The starting design was a 64-residue minibinder directed against an enoyl-CoA hydratase/isomerase family protein from Bacillaceae. All structures and changes in binding described here were computed, not measured.

Target sequence: MGETITYHLNAGGYGEIRLNRPEKRNAISLQMAKELKNALNYFRVQEIKFLLITANGEKIFCAGGDLNDLHGQLSKEEAFNRLVPMKEVLWEIVNFPVPVICLLIGDAYGGGCELATACDLRIASRETKFGFIQAKLGIVPGWGGGALLYEKVHPDFAFQWIIEGKVYDAKTLERKGWIHRVAEKSAILDEEQLLKPYMQRSRQQMKLIKKQYIKNLLQKPILASMTEEVKNSASLWDSPEHISAVEKFLARPS

Starting design: MSDKEFDDLLKFLEELAKDADDDDDDDDDDDDIQYIFLAYFISYYSSRGYSPEEIKELGESLIN

A model of the two together, with the target as the first chain:
Amino acid sequence: MGETITYHLNAGGYGEIRLNRPEKRNAISLQMAKELKNALNYFRVQEIKFLLITANGEKIFCAGGDLNDLHGQLSKEEAFNRLVPMKEVLWEIVNFPVPVICLLIGDAYGGGCELATACDLRIASRETKFGFIQAKLGIVPGWGGGALLYEKVHPDFAFQWIIEGKVYDAKTLERKGWIHRVAEKSAILDEEQLLKPYMQRSRQQMKLIKKQYIKNLLQKPILASMTEEVKNSASLWDSPEHISAVEKFLARPS
Amino acid sequence: MSDKEFDDLLKFLEELAKDADDDDDDDDDDDDIQYIFLAYFISYYSSRGYSPEEIKELGESLIN
């Protein structure tokens, strides 16, 4: 069956969600966003210790939003409405009742980094690279992941990363506090051993720890900041700055 | 445009860009970033009524 998201309850007591469009670099379509929300709702009522979000494929975790899914001319209001479903997904991840771990088996760009940022912990394969590249496209983060980034790394680094759109390797991002663990590819293949520190906690411990983390994180009006970010990104959608940045990139000599 | 037309055009422009961009020690991420930029490029002009052939010609002119 060709679902764009697959999910199952793992025997180790955790939920597992996998992005499943590797042939499209796991770009997130509107259908895929709906399936993500359904998977999150399913696991919210399960007796799990934590939730794992990862991807099928070996090269890329997620390249961001699926632009082919966005047919026709988009007004600023239409762009906003197309971005809101993933803001809702990110918000549900932030407020998920147990820890959410992102296993970055491959690279992530743009919205893919926003999705990973919404997760509580990021474990990456050593060879992976990550870029909040939206500025290179002439826009800004569009799912609320930029607003979240300011809360999850040093805010000056978040500011630099969003403005420059630079791609960093996993080891650099571990030093910056965005990646929590860098693992060898062989270790990624042994999920039981990799995830052992989290499996060794009780569900009640994990719930209480996540609840305290959420309370700390939401001392600021994060949802409002995420909503404003989506509005700002929509205002730049298809702007002269947007297409000009893209055309300059494509025309550059190598 | 149809999904097939989009995918065929994107693949064509990706290959054109690789041929124009001779080797070097580019960042490993250039191919994935280029994919993202090409996907937006195609979507932008398609949404404004350009045919796949018109977009192909625009892309060829831009990359060469």
């Amino acid at each position: 069956m060709g679902e764009t998201i697959t999910y199952h309850l793992n025997a180790g007591g955790y939920g597992e969600i996998r992005l499943n469009r590797p042939e499209k670099r796991n770009a997130i379509s509107l259908q895929m966003a709906k399936e993500l929300k359904n998977a999150l709702n399913y696991f919210r009522v399960q007796e799990i210790k934590f939730l794992l979000i990862t991807a099928n494929g070996e090269k890329i975790f997620c390249a961001g939003g699926d632009l082919n899914d966005l047919h026709g001319q988009l007004s600023k209001e239409e762009a906003f409405n197309r971005l809101v479903p993933m803001k809702e997904v990110l918000w549900e991840i932030v407020n998920f009742p147990v820890p959410v771990i992102c296993l970055l088996i491959g690279d992530a760009y743009g919205g893919g980094c926003e999705l990973a940022t919404a997760c509580d912990l990021r474990i990456a394969s050593r060879e992976t690279k990550f870029g909040f590249i939206q500025a290179k496209l002439g826009i800004v983060p569009g799912w609320g992941g930029g607003a979240l980034l300011y809360e999850k790394v040093h805010p000056d680094f978040a500011f630099q990363w969003i403005i420059e759109g630079k791609v960093y390797d996993a080891k650099t991002l571990e030093r910056k506090g965005w990646i929590h663990r860098v693992a060898e590819k062989s270790a990624i293949l042994d999920e039981e051993q990799l995830l052992k520190p989290y499996m060794q906690r009780s569900r009640q411990q994990m719930k209480l720890i996540k609840k305290q983390y959420i309370k700390n994180l939401l001392q600021k009006p994060i949802l409002a900041s995420m909503t404003e970010e989506v509005k700002n990104s929509a205002s730049l959608w298809d702007s002269p700055e947007h297409i000009s940045a893209v055309e300059k990139f494509l025309a550059r000599p190598s | 445009m149809s999904d097939k037309e989009f995918d065929d055009l994107l693949k064509f422009l990706e290959e054109l860009a690789k041929d124009a961009d001779d080797d070097d020690d580019d960042d490993d991420d250039d191919d994935d970033i280029q994919y993202i930029f090409l996907a937006y490029f195609i979507s932008y002009y398609s949404s404004r009524g350009y045919s796949p052939e018109e977009i192909k010609e625009l892309g060829e002119s831009l990359i060469n």

The binder made most of its contacts through its second helix. There, Ile33, Ile36 and Phe37 covered a largely nonpolar target surface that included Tyr109, Ile133, Leu137 and Phe249, while Tyr40 reached target Leu67 and His242. On the first helix, Asp7 and Glu14 formed salt bridges with target Lys24 and Arg25, and Leu62 on the third helix rested against target Leu250 and Ala251. Each step edited the current lead, the best design up to that point, and was compared with it.

## Step 1: Position 40

Tyr40→His gave a better predicted binder, which became the current lead. The tyrosine, on the second helix, had packed against target Leu67, His242, Ile243 and Val246 and hydrogen-bonded to Asp238 and His242. Histidine kept the Leu67 contact and the His242 bond, exchanging the others for Leu137 and Trp237. A smaller ring that could still hydrogen-bond may have fitted this site more comfortably, although contacts also shifted elsewhere.

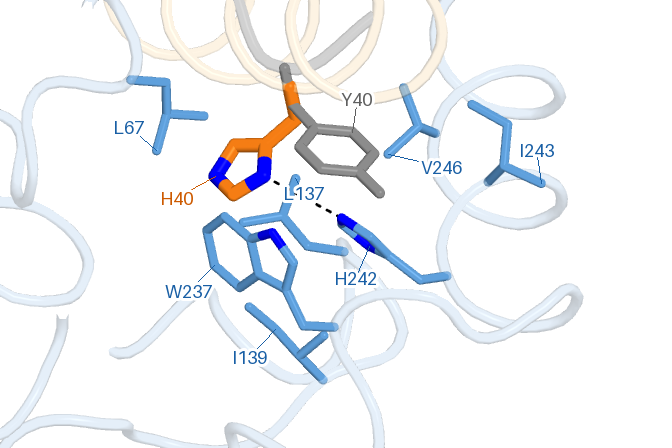
Tyr40→His among target Leu67, Leu137, Trp237 and His242, with the old side chain gray, the new one orange and the target's residues blue. Throughout, dashed lines are the polar contacts of just the one model drawn; the text goes by what most predictions agree on, which may be fewer bonds.

## Step 2: Position 43

Ser43→Ala left the ranking about the same and was not kept. Further along the second helix, serine had lain against target Leu67 and Leu70, whereas alanine met Leu67 and His71. The hydroxyl had made no steady hydrogen bond in the current lead, which may explain why it was dispensable.

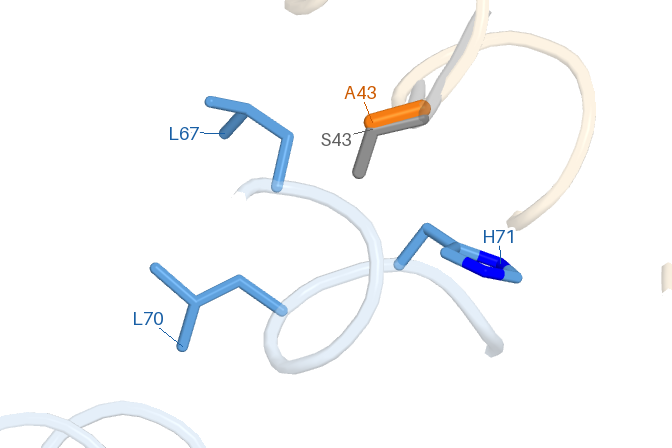
Ser43→Ala beside target Leu67, Leu70 and His71.

## Step 3: Positions 28, 29 and 30

Asp28→Tyr + Asp29→Glu + Asp30→His made no appreciable predicted difference, and the current lead stood. None of these aspartates, early in the second helix, had held a steady target contact. Glu29 formed a salt bridge with target Lys129 and packed against Val167, but Tyr28 only grazed target Lys59, and His30 only brushed Phe249 and Arg252. Such peripheral contacts were probably too exposed to contribute much.

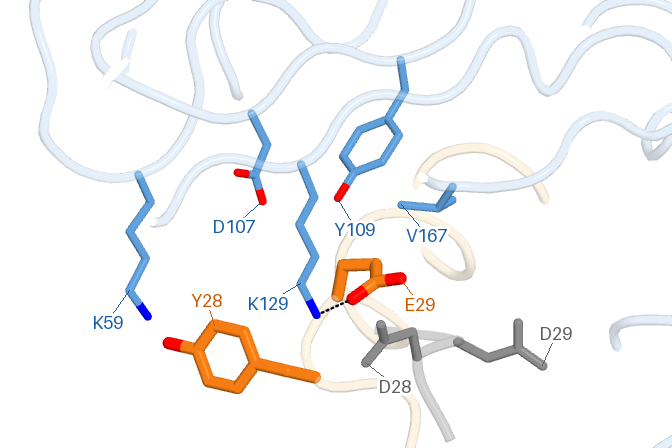
Asp29→Glu and Asp28→Tyr near target Lys59, Lys129 and Val167, with the old binder laid onto the new pose.

## Step 4: Positions 36 and 38

The design with Ile36→Leu + Leu38→His ranked worse and was discarded. Both second-helix positions retained their partners: target Ala63, Tyr109 and Ile133 for residue 36, and Leu250 for residue 38. Elsewhere, the salt bridge from binder Glu14 to target Arg25 was lost. Different branching at 36 or a polar ring at 38 might have impaired the nonpolar fit, but the contacts did not single out a cause.

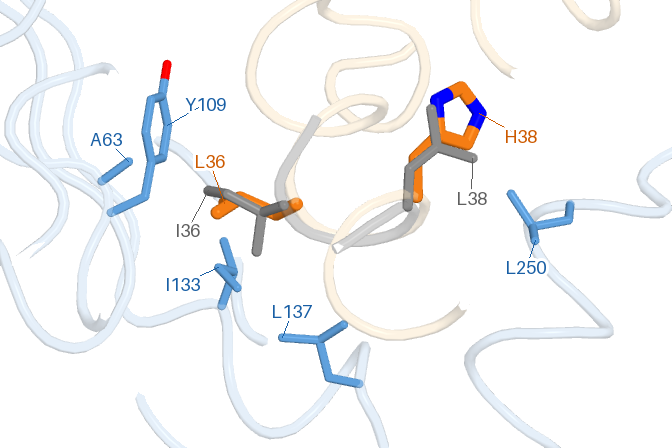
Ile36→Leu and Leu38→His with target Ala63, Tyr109, Ile133 and Leu250.

## Step 5: Positions 6, 7 and 39

Phe6→Leu + Asp7→Phe + Ala39→Lys was expected neither to help nor to hurt, and was set aside. On the first helix, Leu6 scarcely reached target Asn68, whereas phenylalanine had packed against both Leu67 and Asn68. Phe7 gave up the aspartate's salt bridge to target Lys24 and hydrogen bond to Asn68. On the second helix, Lys39 replaced a faint contact with target Leu67 by a salt bridge to Asp66, so gains and losses may have cancelled.

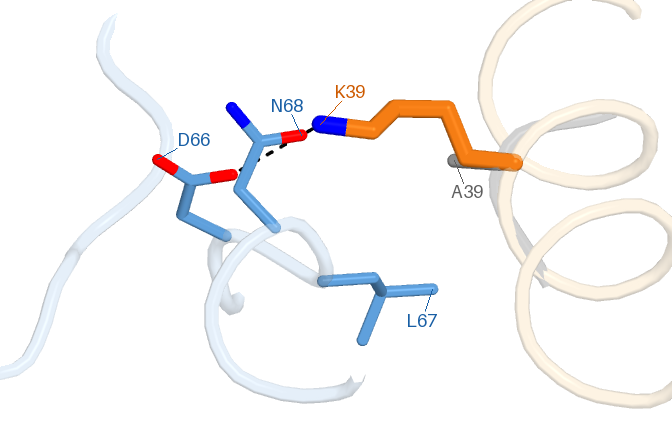
Ala39→Lys near target Asp66, Leu67 and Asn68.

## Step 6: Position 37

Phe37→Trp produced a poorer predicted binder and was rejected. In the middle of the second helix, phenylalanine had nestled among target Lys136, Leu137, Val246, Phe249 and Leu250. Tryptophan reached Ile133 but lost Leu250. Because this edit came alone, it suggested that the pocket suited a phenyl ring better than the bulkier indole.

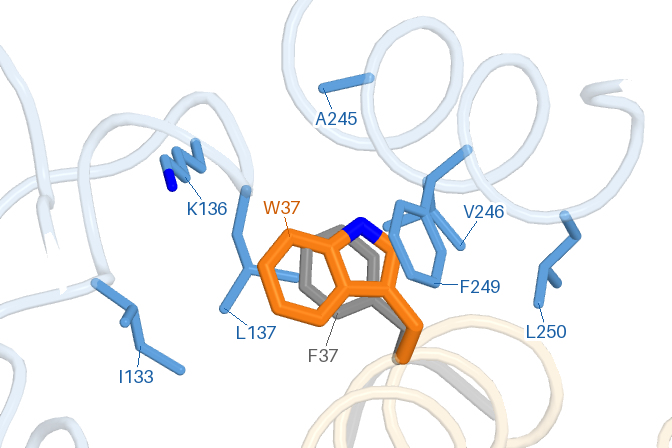
Phe37→Trp among target Ile133, Lys136, Leu137, Val246, Phe249 and Leu250.

## Step 7: Positions 32 and 35

With Asp32→Met + Tyr35→Trp, the ranking hardly moved, so neither edit was retained. Methionine preserved the second helix's packing against target Arg25, Ile60 and Tyr109. It removed a negative charge close to target Asp107, but also the salt bridge to Arg25, plausibly an even trade. Trp35 lay against target Arg25 just as the tyrosine had.

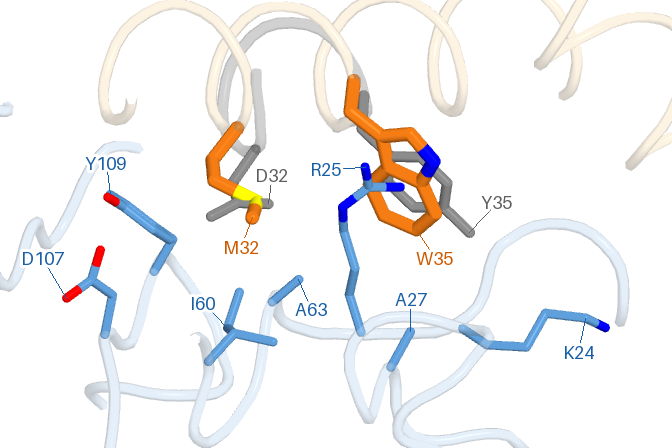
Asp32→Met and Tyr35→Trp near target Arg25, Ile60, Asp107 and Tyr109.

## Step 8: Position 41

Phe41→Tyr ranked level with the current lead and was not adopted. This second-helix ring still packed against target Glu247 and Leu250, and now also against Val246. The added hydroxyl found no hydrogen-bond partner on the target, so the shared aromatic ring was probably what mattered.

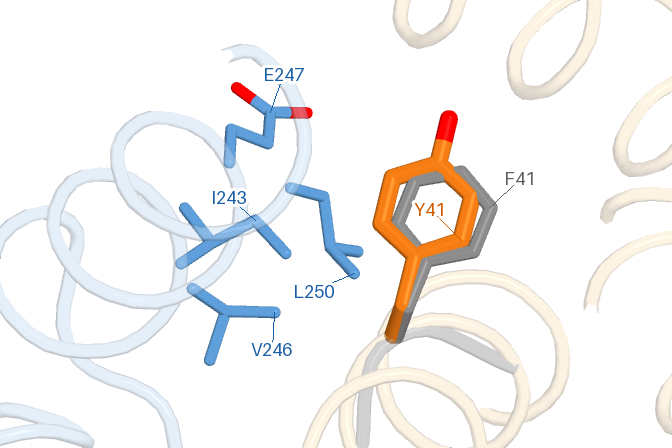
Phe41→Tyr against target Val246, Glu247 and Leu250.

## Step 9: Positions 36, 38 and 41

Ile36→Ala + Leu38→Asn + Phe41→Tyr was expected to hurt severely and was dropped. The binder could no longer be placed reliably on the target, so its new contacts could not be read. Since Tyr41 alone had been neutral, suspicion fell on the other edits. Alanine removed most of the side chain that had covered target Ala63, Tyr109 and Ile133, and asparagine put a polar group where leucine had met target Leu250.

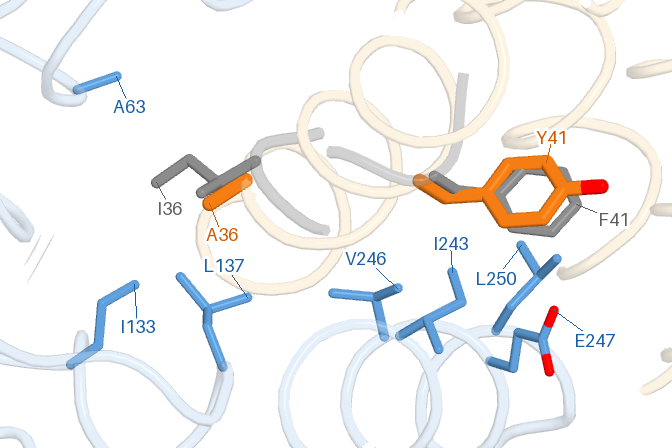
Phe41→Tyr and Ile36→Ala with target Ala63, Ile133, Val246, Glu247 and Leu250.

## Step 10: Positions 30, 34 and 40

Asp30→Leu + Gln34→Tyr + His40→Phe ranked far worse, leaving the current lead in place. Residue 30 remained without a steady contact. Tyr34 packed against target Phe249 and Leu250, which glutamine had only skimmed, and hydrogen-bonded to the Leu250 backbone. Phe40 added contacts with target Ile139 and Val246 but could not hydrogen-bond to His242, as both tyrosine and histidine had. That loss was a plausible cause, though it could not be separated from the accompanying edits.

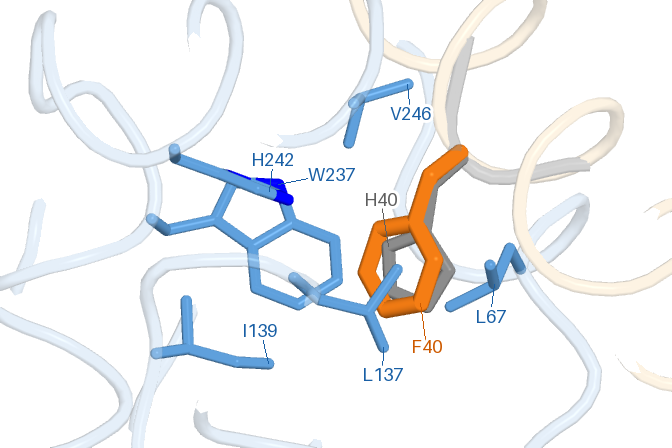
His40→Phe among target Leu67, Leu137, Ile139, Trp237, His242 and Val246.

## Step 11: Positions 3 and 48

Asp3→Lys + Arg48→Lys was expected to help, and both edits were carried forward. At the start of the first helix, Asp3 had sat near the like-charged target Asp69. Lysine turned this into a salt bridge, packed against target Asn68 and hydrogen-bonded to it through its own backbone. At the end of the second helix, Lys48 kept the arginine's salt bridge to target Asp238 but lost the bond to that residue's backbone. Binder Ser43 and Ser46 also gained hydrogen bonds, to the target's Leu70 backbone and His71 respectively. The charge reversal was the likelier source of the gain, but was not tested alone.

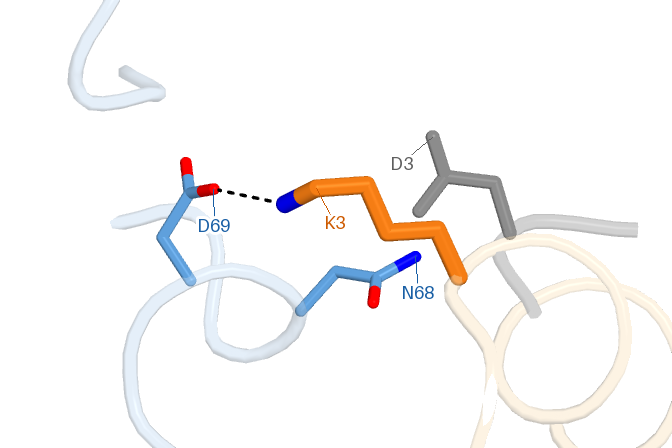
Asp3→Lys beside target Asn68 and Asp69.

## Step 12: Positions 47 and 62

A far poorer predicted binder resulted from Ser47→Asp + Leu62→Val, and it was discarded. The binder adopted a different pose. Ser47 had lightly touched target Gly72, Gln73 and Asp238, whereas Asp47 paired with Lys24. On the third helix, valine kept only target Ala251, losing leucine's contacts with Glu247 and Leu250. Repulsion from target Asp238, weaker packing at 62, or both may have disfavored the original pose.

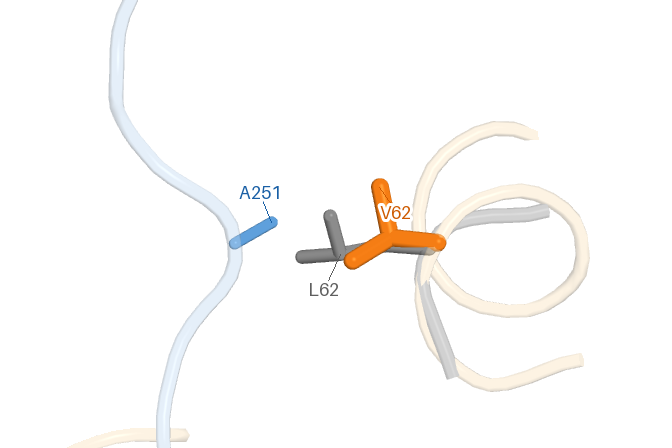
Leu62→Val near target Ala251, with the old binder laid onto the new pose.

## Step 13: Positions 32, 39 and 47

Asp32→Thr + Ala39→Gln + Ser47→Asn ranked better and became the current lead. Thr32 kept its position's packing and hydrogen-bonded to target Arg25, giving up salt bridges with Arg25 and Lys59 but also the like-charge approach to Asp107. Gln39 still lay against target Leu67, as alanine had, and added hydrogen bonds to the backbone of Gly65 and Leu67. Asn47 replaced serine's glancing contacts with hydrogen bonds to the backbone of target Leu70, Gly72, Gln73 and Leu74, while binder Lys48 lost its salt bridge. Neutral amides can both donate and accept hydrogen bonds, which probably suited this exposed backbone, though no single edit could be credited.

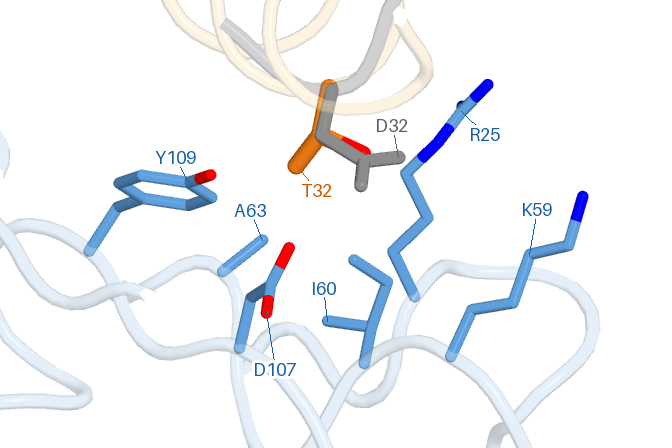
Asp32→Thr among target Arg25, Lys59, Ile60, Asp107 and Tyr109.

## Step 14: Position 34

Gln34→Lys neither raised nor lowered the ranking appreciably and was left out. Glutamine had brushed target Phe249, Leu250 and Arg252, while lysine packed against Phe249 without finding a charged partner. This second-helix position appeared to tolerate either flexible polar side chain.

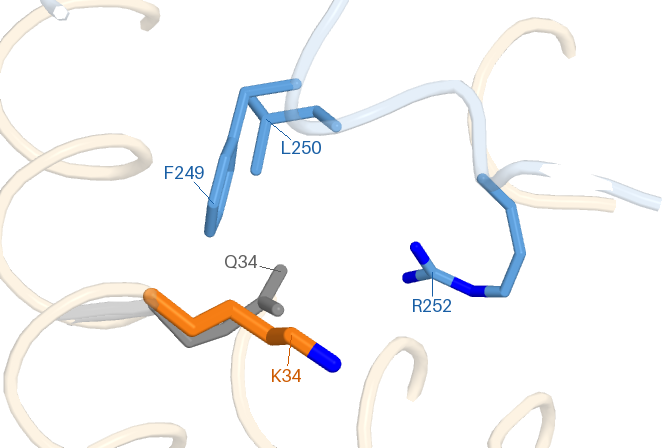
Gln34→Lys near target Phe249, Leu250 and Arg252.

## Step 15: Position 29

Asp29→Glu gave a comparable predicted binder, and the aspartate stayed. In the current lead, Asp29 already formed a salt bridge with target Lys129. Glutamate kept it and added packing against target Tyr109 and Val167, but the extra reach apparently counted for little at this edge of the interface.

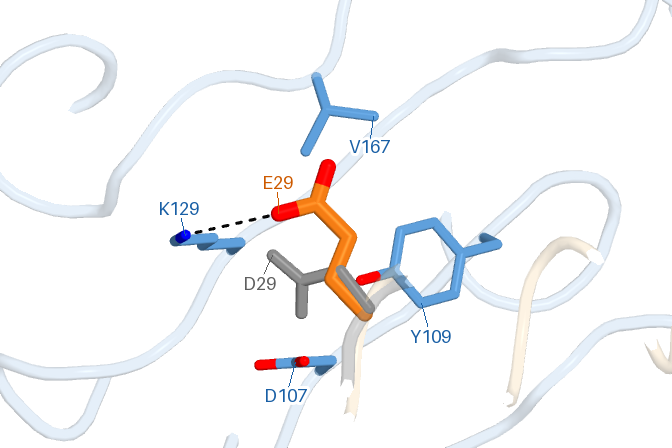
Asp29→Glu with target Tyr109, Lys129 and Val167.

## Step 16: Positions 32 and 35

Thr32→Met + Tyr35→Trp ranked about the same and was not carried forward. Methionine preserved the packing against target Arg25, Ile60 and Tyr109 but lost threonine's hydrogen bond to Arg25. Tryptophan extended from target Arg25 to Ala27 and Ala63. As in step 7, these larger side chains brought no net predicted benefit.

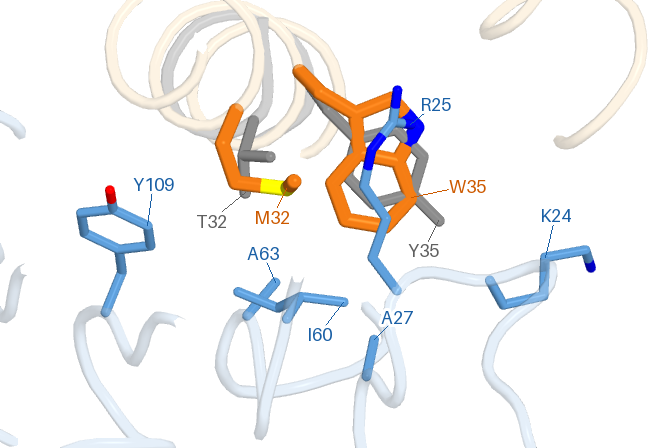
Thr32→Met and Tyr35→Trp near target Arg25, Ala27, Ile60, Ala63 and Tyr109.

## The final design and the target's preferences

The best design was that of step 13, carrying Asp3→Lys + Asp32→Thr + Ala39→Gln + Tyr40→His + Ser47→Asn + Arg48→Lys. It ranked far better than the starting design, and its interface was predicted with confidence.

Final design: MSKKEFDDLLKFLEELAKDADDDDDDDDDDDTIQYIFLQHFISYYSNKGYSPEEIKELGESLIN

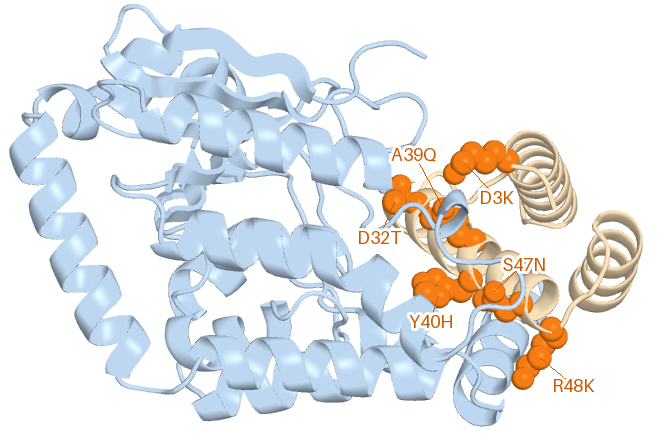
The whole final complex, with the target pale blue, the binder pale orange and the side chains that differ from the start as orange spheres.

The predictions favored a nonpolar core centered on the binder's second helix: isoleucine at 36 against target Tyr109 and Ile133, phenylalanine at 37 between target Leu137 and Phe249, and leucines at 38 and 62 with an aromatic ring at 41 around target Leu250. At 40 they favored histidine, a compact ring able to hydrogen-bond to target His242. Around this core, the better-ranked combinations placed a positive charge at 3 near target Asp69, a threonine at 32 beside target Arg25, and neutral amides at 39 and 47 facing the target backbone from Gly65 to Leu74. Positions 29, 34 and 43 accepted the single edits tried.

The predictions argued against enlarging Phe37. Less certainly, because those edits came in groups, they also disfavored reshaping or shrinking Ile36, making 38 polar, shortening Leu62, removing hydrogen bonding at 40, and placing an acid at 47.